# Nanobody substitutions against DNA polymerase III subunit delta

The target is DNA polymerase III subunit delta from Rhodobacterales: MQDVFSRVSLLRRPRILSRAARLGARNYSRKRDLRRILGYGEMPRPAAAVMRLLELEETLNTARKTGEAGYSMIRHVDVLIALAGETGFLRSGAHTKTAAP

The starting nanobody, numbered sequentially along its chain: EVQLVESGGRLVRTGGSLRLSCAASGFTFSTYGMGWFRQAPGKEREVVAAILAKTGNTVHADFVKGRFTISRDNAKNTVYLQMNSLKPEDTAVYYCAALQDKSASFLEYYWGQGTQVTVSS

Predicted complex (target, then binder):
Amino acid sequence: MQDVFSRVSLLRRPRILSRAARLGARNYSRKRDLRRILGYGEMPRPAAAVMRLLELEETLNTARKTGEAGYSMIRHVDVLIALAGETGFLRSGAHTKTAAP
Amino acid sequence: EVQLVESGGRLVRTGGSLRLSCAASGFTFSTYGMGWFRQAPGKEREVVAAILAKTGNTVHADFVKGRFTISRDNAKNTVYLQMNSLKPEDTAVYYCAALQDKSASFLEYYWGQGTQVTVSS
């Protein structure tokens, strides 16, 4: 039971952000959402996406904590949604010696 | 040619400690983000820890908080995972990964073959 929610709780964040991300992750689409968030021409595999999203999330979380003028809660939630979604895709990508995580 | 080679996985007793290493070659190590992932038999693959490329800051999953520490030594082109207070649920194959934002439109990443960690009761 608790494992179902572990992907959204990878990072400790205020409950309003975590809850919004958990709800939004139900409708997450890699093709629609990840390209908009990351902007790469080639869609990264889930492990690469997770590492990149962690970097973006750190930037956003620092901006939130320091009160930076450019902070967007909407973008922060979008990144957390994608992070939760991509960690879920890690399981489906398990396997071959040639596959990246 | 890029290579990531994990080492240090072995059998340890519950409560023990272990240090994993990942030796990197074939790229400019200091500009890459580095991470550790793991997968236990029958379980989902999950991120354990990462060092972010731009800031050098570290992120650790909540389930390893306070027990595992990721670090890097740029002079040796090596990333480490120090694992303390090991539990049987930490039994998994551990994978090293490297990632660089190669250009505004291109993300380059690599990963190794893994090293087995087994924690006995």
């Amino acid at each position: 039971m608790q494992d179902v929610f572990s992907r959204v709780s990878l990072l400790r964040r205020p409950r309003i952000l975590s809850r919004a991300a958990r709800l939004g992750a139900r409708n997450y689409s890699r093709k629609r959402d990840l390209r908009r968030i990351l902007g790469y021409g080639e869609m990264p595999r889930p492990a690469a996406a997770v590492m990149r999203l962690l970097e973006l999330e750190e930037t956003l979380n620092t901006a939130r904590k320091t009160g930076e003028a450019g902070y967007s809660m909407i973008r922060h939630v979008d990144v957390l949604i994608a992070l939760a979604g991509e960690t879920g895709f890690l399981r489906s990508g398990a396997h071959t010696k040639t596959a990246a995580p | 040619e890029v290579q990531l080679v994990e080492s240090g996985g072995r059998l340890v007793r519950t409560g023990g400690s272990l240090r994993l290493s990942c030796a990197a070659s074939g790229f400019t190590f200091s500009t890459y983000g580095m991470g550790w992932f793991r997968q236990a038999p029958g379980k989902e693959r999950e991120v354990v820890a990462a060092i972010l490329a731009k800031t050098g800051n570290t992120v650790h999953a909540d389930f390893v908080k306070g027990r595992f520490t990721i670090s890097r030594d740029n002079a040796k082109n090596t990333v480490y995972l120090q694992m303390n207070s090991l539990k049987p649920e930490d039994t998994a194959v551990y994978y090293c990964a490297a990632l660089q934002d190669k250009s505004a439109s291109f993300l380059e990443y690599y990963w190794g073959q893994g090293t087995q960690v087994t924690v006995s009761s």

All structures and outcomes described here are computational predictions, not measurements.

## CDR3 and the edge of CDR2

Trial 1 puts leucine in place of Ala104 and lysine in place of Tyr109, both in the binder's CDR3. Predicted binding trails far behind that of the starting design, our first incumbent. Ala104 only grazes target Gly39 and Tyr40, whereas Tyr109 hydrogen-bonds to target Arg45 and rests against it and Ala48. The variant has no reliable pose. Lysine beside arginine may be repelled, but either substitution could be responsible.

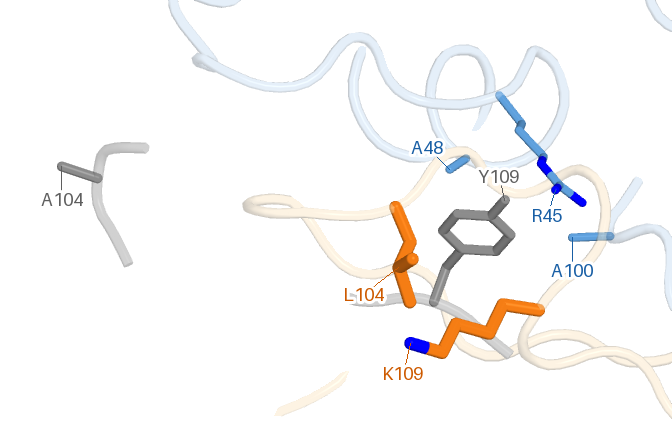
Leucine in place of Ala104 and lysine in place of Tyr109 on the earlier pose, with old side chains gray, new ones orange, and target Arg45, Ala48 and Ala100 blue. Each close-up shows one of several predicted models, with close polar atoms joined by dashes; a bond that most other predictions lack is treated as absent in the text.

Trial 2, methionine in place of Ser103 in CDR3, is predicted to bind much more loosely than the incumbent. Serine only brushes target Tyr40, and the variant cannot be placed confidently, so the contacts leave this loss unexplained.

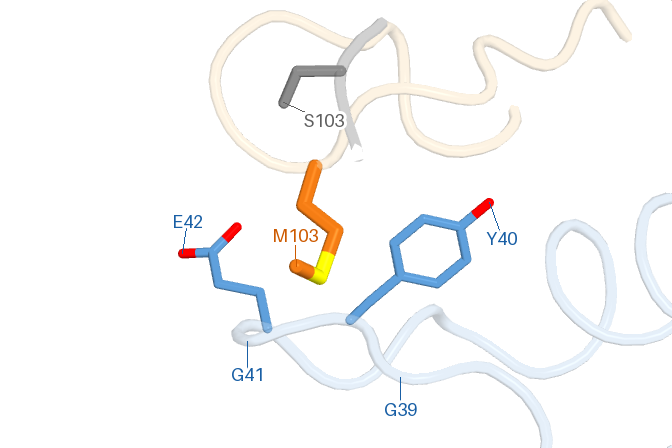
Methionine in place of Ser103 on the earlier pose, with target Gly39 through Glu42.

With valine in place of Ser105 in CDR3, trial 3 has a lower estimated affinity than the incumbent. The serine's backbone hydrogen-bonds to that of target Gly41. Valine branches close to the backbone and might disturb this pairing, though no dependable pose shows it.

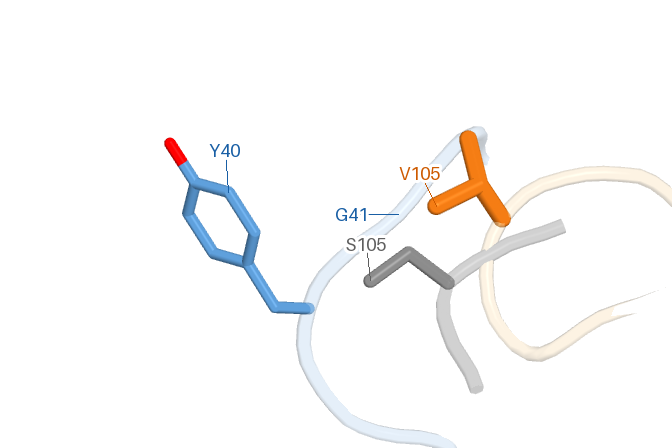
Valine in place of Ser105, with target Tyr40 and Gly41.

Trial 4, isoleucine in place of Leu52 in CDR2, is dropped for weaker predicted binding. Leucine lies against Leu54, Glu55 and Glu58 on a target helix, while the variant's placement is uncertain. Since the side chains are isomers, shape probably matters here.

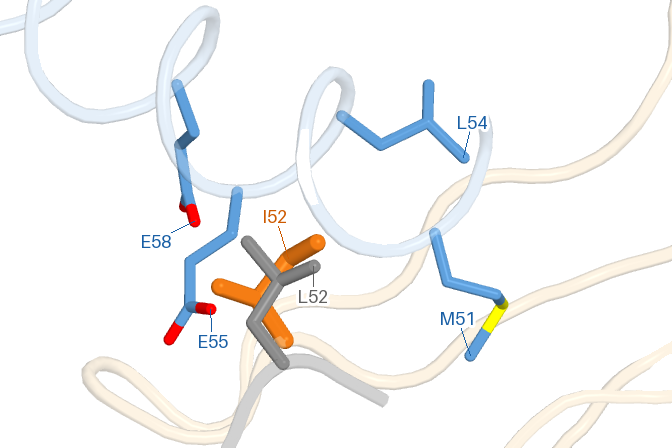
Isoleucine in place of Leu52, with target Met51, Leu54, Glu55 and Glu58.

## The helix around target Met51

Trial 5 puts phenylalanine in place of Tyr109, and modelled binding surpasses the incumbent's. Without its hydroxyl, the ring gives up target Arg45 and settles against Ala47, Ala48 and Met51. A better match to this nonpolar patch seems to outweigh both the lost hydrogen bond and framework Trp111's lost contact with target Ala99. Phe109 is carried forward.

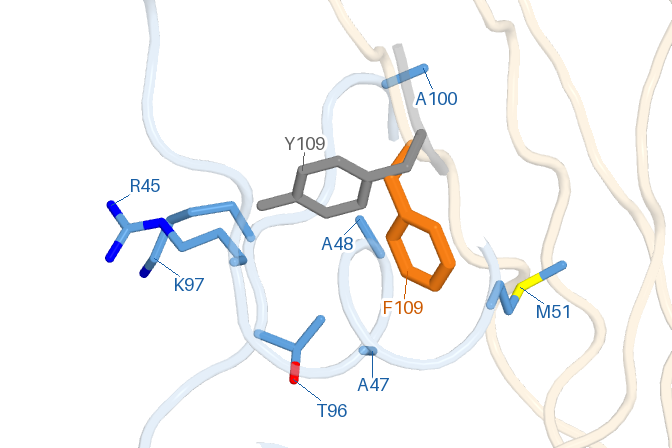
Phenylalanine in place of Tyr109, with target Arg45, Ala47, Ala48 and Met51.

Trial 6, methionine in place of Leu99 in CDR3, is predicted to be about level with the incumbent. Methionine keeps target Met51 and Arg52 but loses Ala48, suggesting some latitude in hydrophobic shape. Leu99 stays.

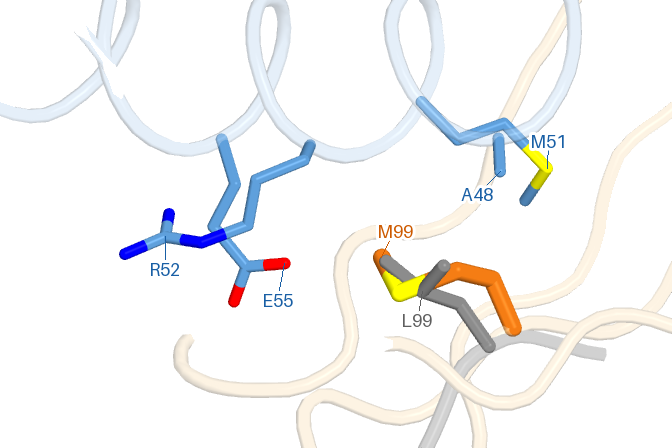
Methionine in place of Leu99, with target Ala48, Met51 and Arg52.

For trial 7, histidine in place of Leu52, estimated affinity is far below the incumbent's. No trustworthy pose emerges. The compact polar ring may be a poor replacement for leucine against target Leu54, Glu55 and Glu58.

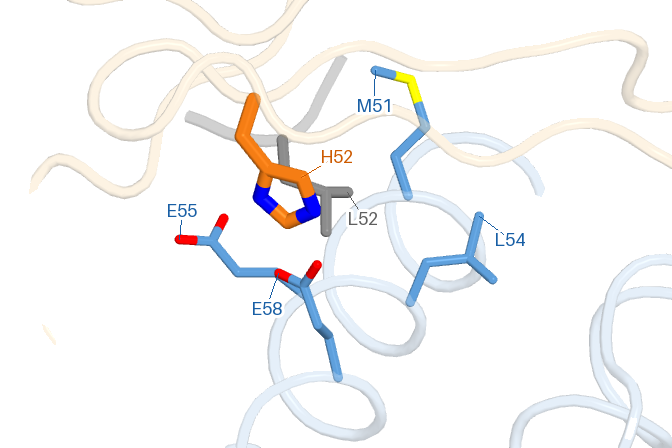
Histidine in place of Leu52 on the earlier pose, with target Leu54, Glu55 and Glu58.

Trial 8, asparagine in place of Phe109, is discarded, with much worse computed binding. Its pose is unresolved, but a short polar amide probably cannot cover target Ala47, Ala48 and Met51 as the ring does.

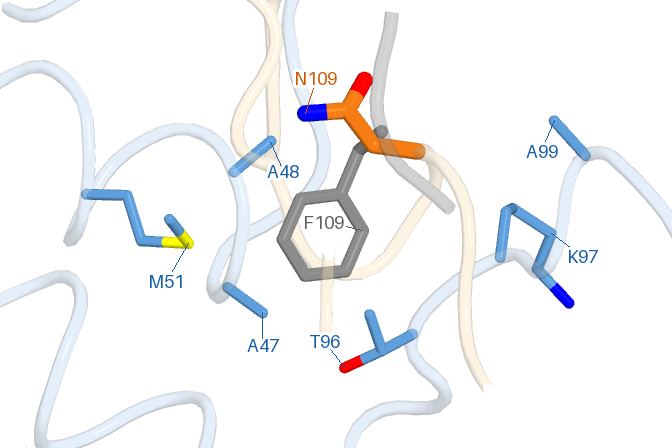
Asparagine in place of Phe109 on the earlier pose, with target Ala47, Ala48 and Met51.

## The target's Tyr40 loop and neighboring helix

Trial 9 combines serine in place of Gly33 in CDR1 with histidine in place of Ser105. Predicted binding exceeds the incumbent's. Gly33 scarcely reaches target Met51, whereas Ser33 offers a hydroxyl and hydrogen-bonds to target Glu55. Ser105 by now only skims target Tyr40 and Gly41, whereas the larger His105 leans on Tyr40.

The pose also shifts. Binder Val59, Asp62 and Asp101 gain packing against target Leu54, Ser6 and Arg52 respectively, while binder Val47 leaves target Leu10 and binder Lys54 leaves target Glu55. Neither substitution can take sole credit, and both are carried forward.

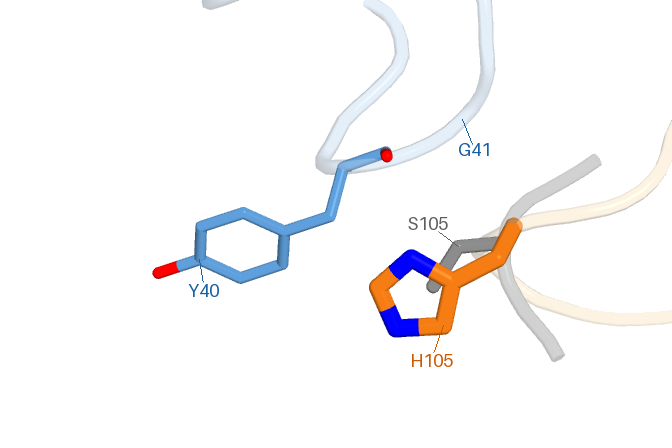
Histidine in place of Ser105, with target Tyr40 and Gly41.

Trial 10, isoleucine in place of Leu99 and glycine in place of Asp101 in CDR3, is expected to bind more loosely than the incumbent. Isoleucine retains target Ala48, Met51 and Arg52, but glycine forfeits the salt bridge and packing with Arg52. In the shifted pose, binder Val47 regains target Leu10 and binder Asp62 loses target Ser6. Leaving Arg52 without its polar partner is a plausible cause, though not an isolated one.

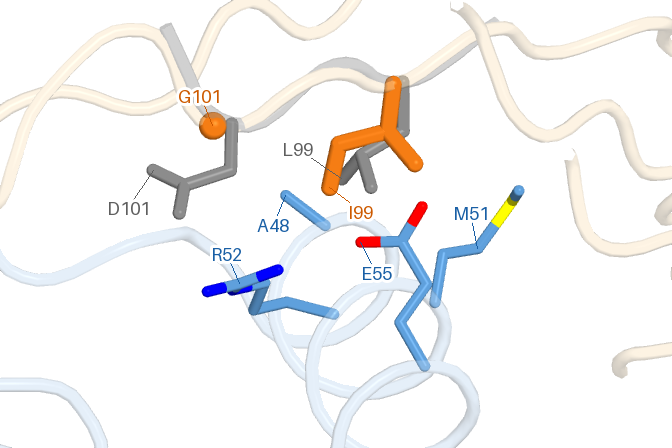
Isoleucine in place of Leu99 and glycine in place of Asp101, with target Ala48, Met51 and Arg52.

With tryptophan in place of Phe109, trial 11 has a far lower estimated affinity than the incumbent. The variant finds no convincing pose. The patch of target Ala47, Ala48 and Met51 may lack room for a double ring.

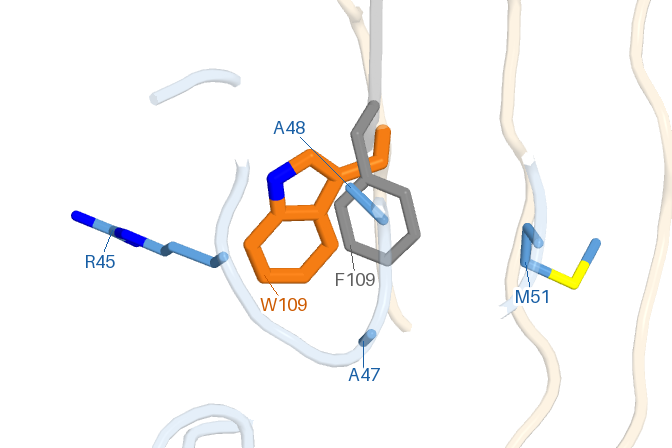
Tryptophan in place of Phe109, with target Arg45, Ala47, Ala48 and Met51.

Trial 12, leucine in place of Gly35 in CDR1 and valine in place of Leu99, is set aside for much weaker predicted binding. Gly35 lightly touches target Met51, which binder Leu99 also contacts. Added bulk at binder position 35 or shorter reach at 99 could spoil this fit, but there is no reliable pose to inspect.

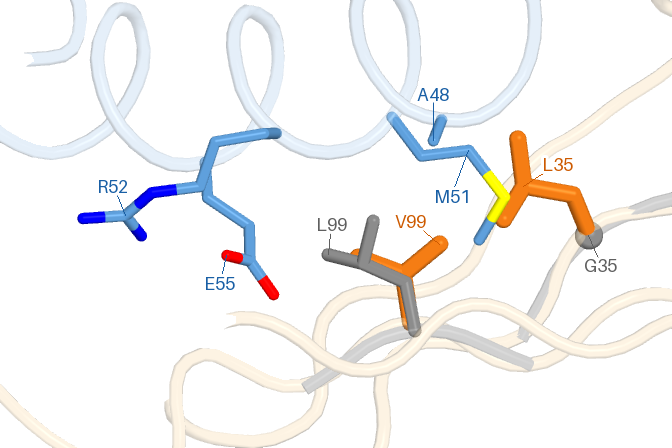
Leucine in place of Gly35 and valine in place of Leu99 on the earlier pose, with target Ala48, Met51 and Arg52.

## The helical face from target Ala47 to Glu58

Trial 13 puts tyrosine in place of Leu52 and glutamine in place of Asp101. Computed binding surpasses the incumbent's. Where leucine meets target Leu54, Glu55 and Glu58, tyrosine lies against Met51 and Glu55 and hydrogen-bonds to their backbone. Gln101 replaces the salt bridge to target Arg52 with a hydrogen bond.

As the pose moves, framework Val47 gains target Leu10, Val50 and Leu54, while binder Ser33 loses its bond to target Glu55 and binder Thr55 leaves target Glu58. Tyrosine's combination of ring and hydroxyl may suit this helix, but its contribution cannot be separated from glutamine's. Both join the incumbent.

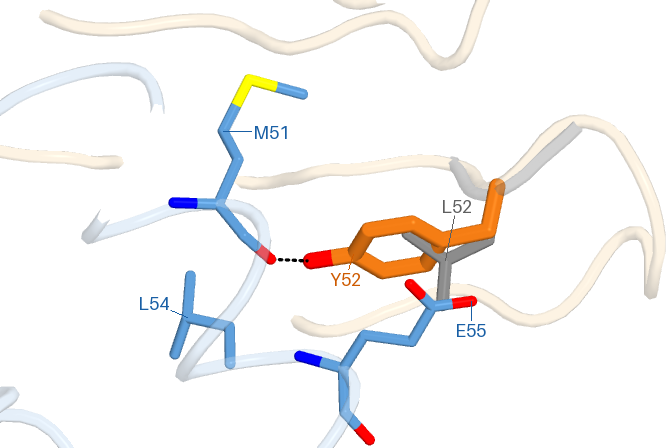
Tyrosine in place of Leu52, with the old binder laid onto the new pose beside target Met51, Leu54 and Glu55.

Trial 14, leucine in place of Phe109, is modelled as a looser binder than the incumbent. Both side chains touch target Ala47, Ala48 and Met51, so the contacts alone do not explain the difference. A flat ring may cover the patch more fully.

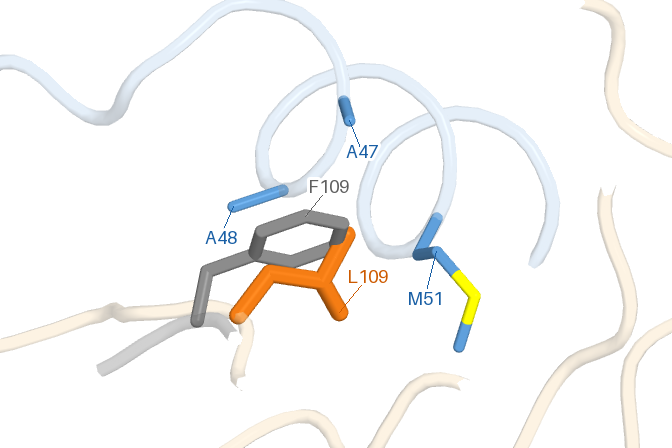
Leucine in place of Phe109, with target Ala47, Ala48 and Met51.

## The flanking target loops

For trial 15, tyrosine in place of His105 and tryptophan in place of Phe109, estimated affinity falls far below the incumbent's. His105 now rests on target Tyr40 and Gly41 and hydrogen-bonds to the backbone of Tyr40 and Glu42, while Phe109 covers its nonpolar patch. The variant cannot be positioned reliably. Tryptophan alone gives a large loss in trial 11, so we learn little about the tyrosine.

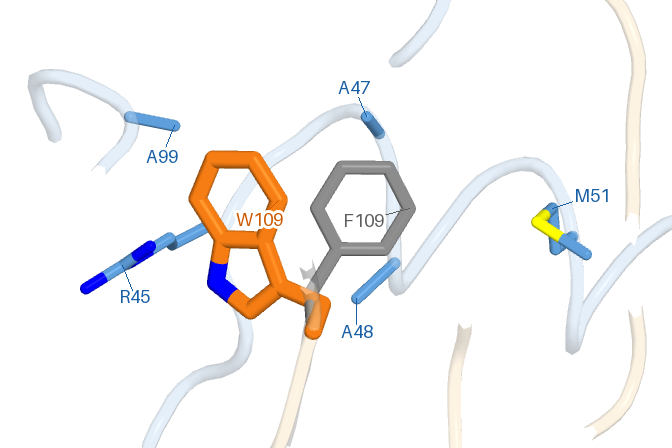
Tryptophan in place of Phe109 on the earlier pose, with target Ala47, Ala48 and Met51.

Trial 16, tyrosine in place of Val59 in CDR2 and leucine in place of His105, is dropped, with far worse predicted binding. Tyr59 keeps target Leu54 and trades Glu58 for packing and a hydrogen bond at Val8. Leu105 still touches target Tyr40 and Gly41 but loses histidine's hydrogen bonds. Binder Tyr52 also loses its bonds to the target backbone, and binder Val47 leaves target Leu10. The missing hydrogen bonds may explain the decline, with either substitution contributing.

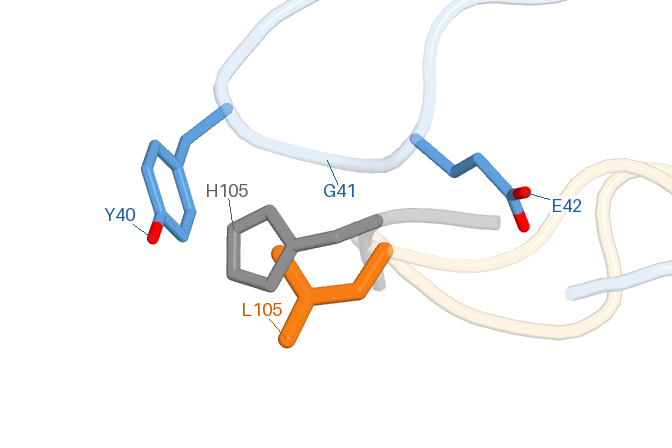
Leucine in place of His105, with target Tyr40, Gly41 and Glu42.

Trial 17 puts glutamate in place of Val59, and predicted binding trails the incumbent's. The side chain leaves target Leu54 and Glu58 for Leu11 and a salt bridge with Arg13. Binder Ser33 regains target Glu55, and binder Tyr52 reaches target Glu58 but loses its hydrogen bonds to the helix backbone. Binder Val47 loses target Leu54. The new salt bridge apparently does not repay these losses along the helix.

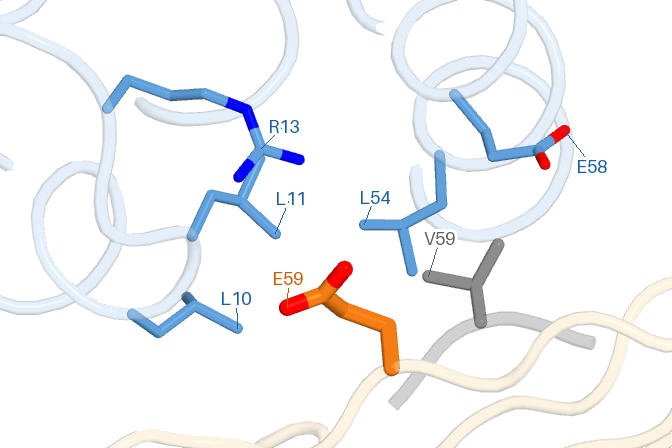
Glutamate in place of Val59, with target Leu11, Arg13, Leu54 and Glu58.

## The base of CDR3

Trial 18, valine in place of Ala97 and tyrosine in place of Leu99, is predicted to bind much like the incumbent. Valine firms up alanine's glancing contact with target Met51. Tyrosine keeps target Met51, exchanges Ala48 for Arg52 and hydrogen-bonds to Glu55. Binder Ala50 and Asn57 gain target Met51 and Glu58 respectively, while binder Phe106 loses target Glu42. The added contacts bring no evident benefit, and the incumbent stays.

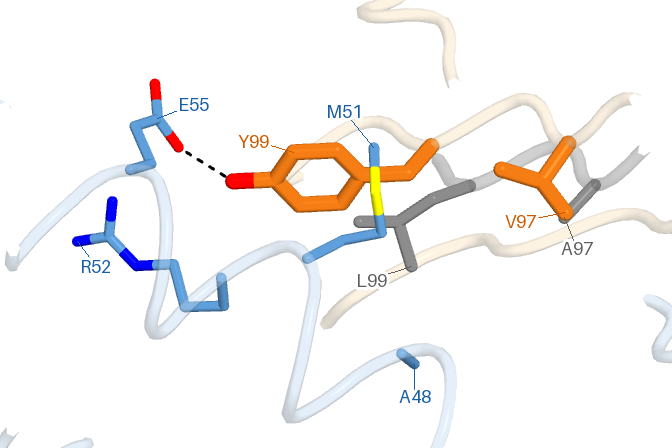
Valine in place of Ala97 and tyrosine in place of Leu99, with target Ala48, Met51, Arg52 and Glu55.

## The whole interface

The best design, from trial 13, carries Ser33, Tyr52, Gln101, His105 and Phe109: EVQLVESGGRLVRTGGSLRLSCAASGFTFSTYSMGWFRQAPGKEREVVAAIYAKTGNTVHADFVKGRFTISRDNAKNTVYLQMNSLKPEDTAVYYCAALQQKSAHFLEFYWGQGTQVTVSS

Its predicted binding is far better than the starting design's, with moderate confidence in the modelled interface.

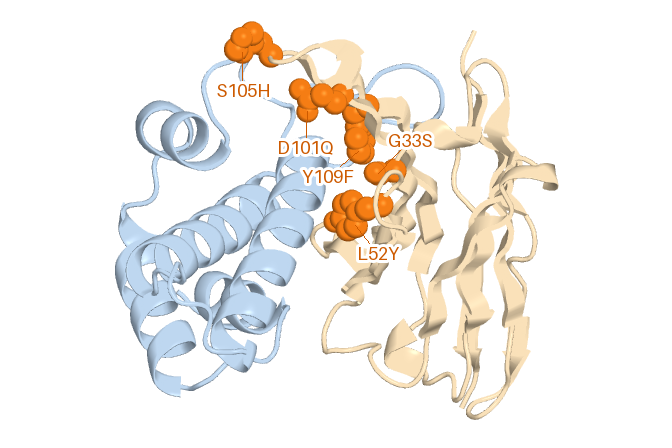
The final complex, with the target pale blue, the binder pale orange and side chains that differ from the start as orange spheres.

The predictions favor a binder that covers the target helix around Met51 with well-fitted nonpolar side chains. The clearest preference is phenylalanine at binder position 109, where tyrosine and leucine fare worse and asparagine and tryptophan far worse. Binder Phe37, Val47, Val59 and Leu99 extend this surface, and position 99 also tolerates methionine.

Around that core, the favored binder side chains offer hydrogen bonds: Tyr52 to the helix backbone, Gln101 to target Arg52 and His105 to the target's Tyr40 loop. Each arrives in a paired substitution, as does Ser33, so their individual value is less certain.

The predictions argue against isoleucine or histidine at binder position 52, glutamate at 59, methionine at 103 and valine at 105. They favor preserving the helix packing and nearby hydrogen bonds over trading them for new contacts at the edge.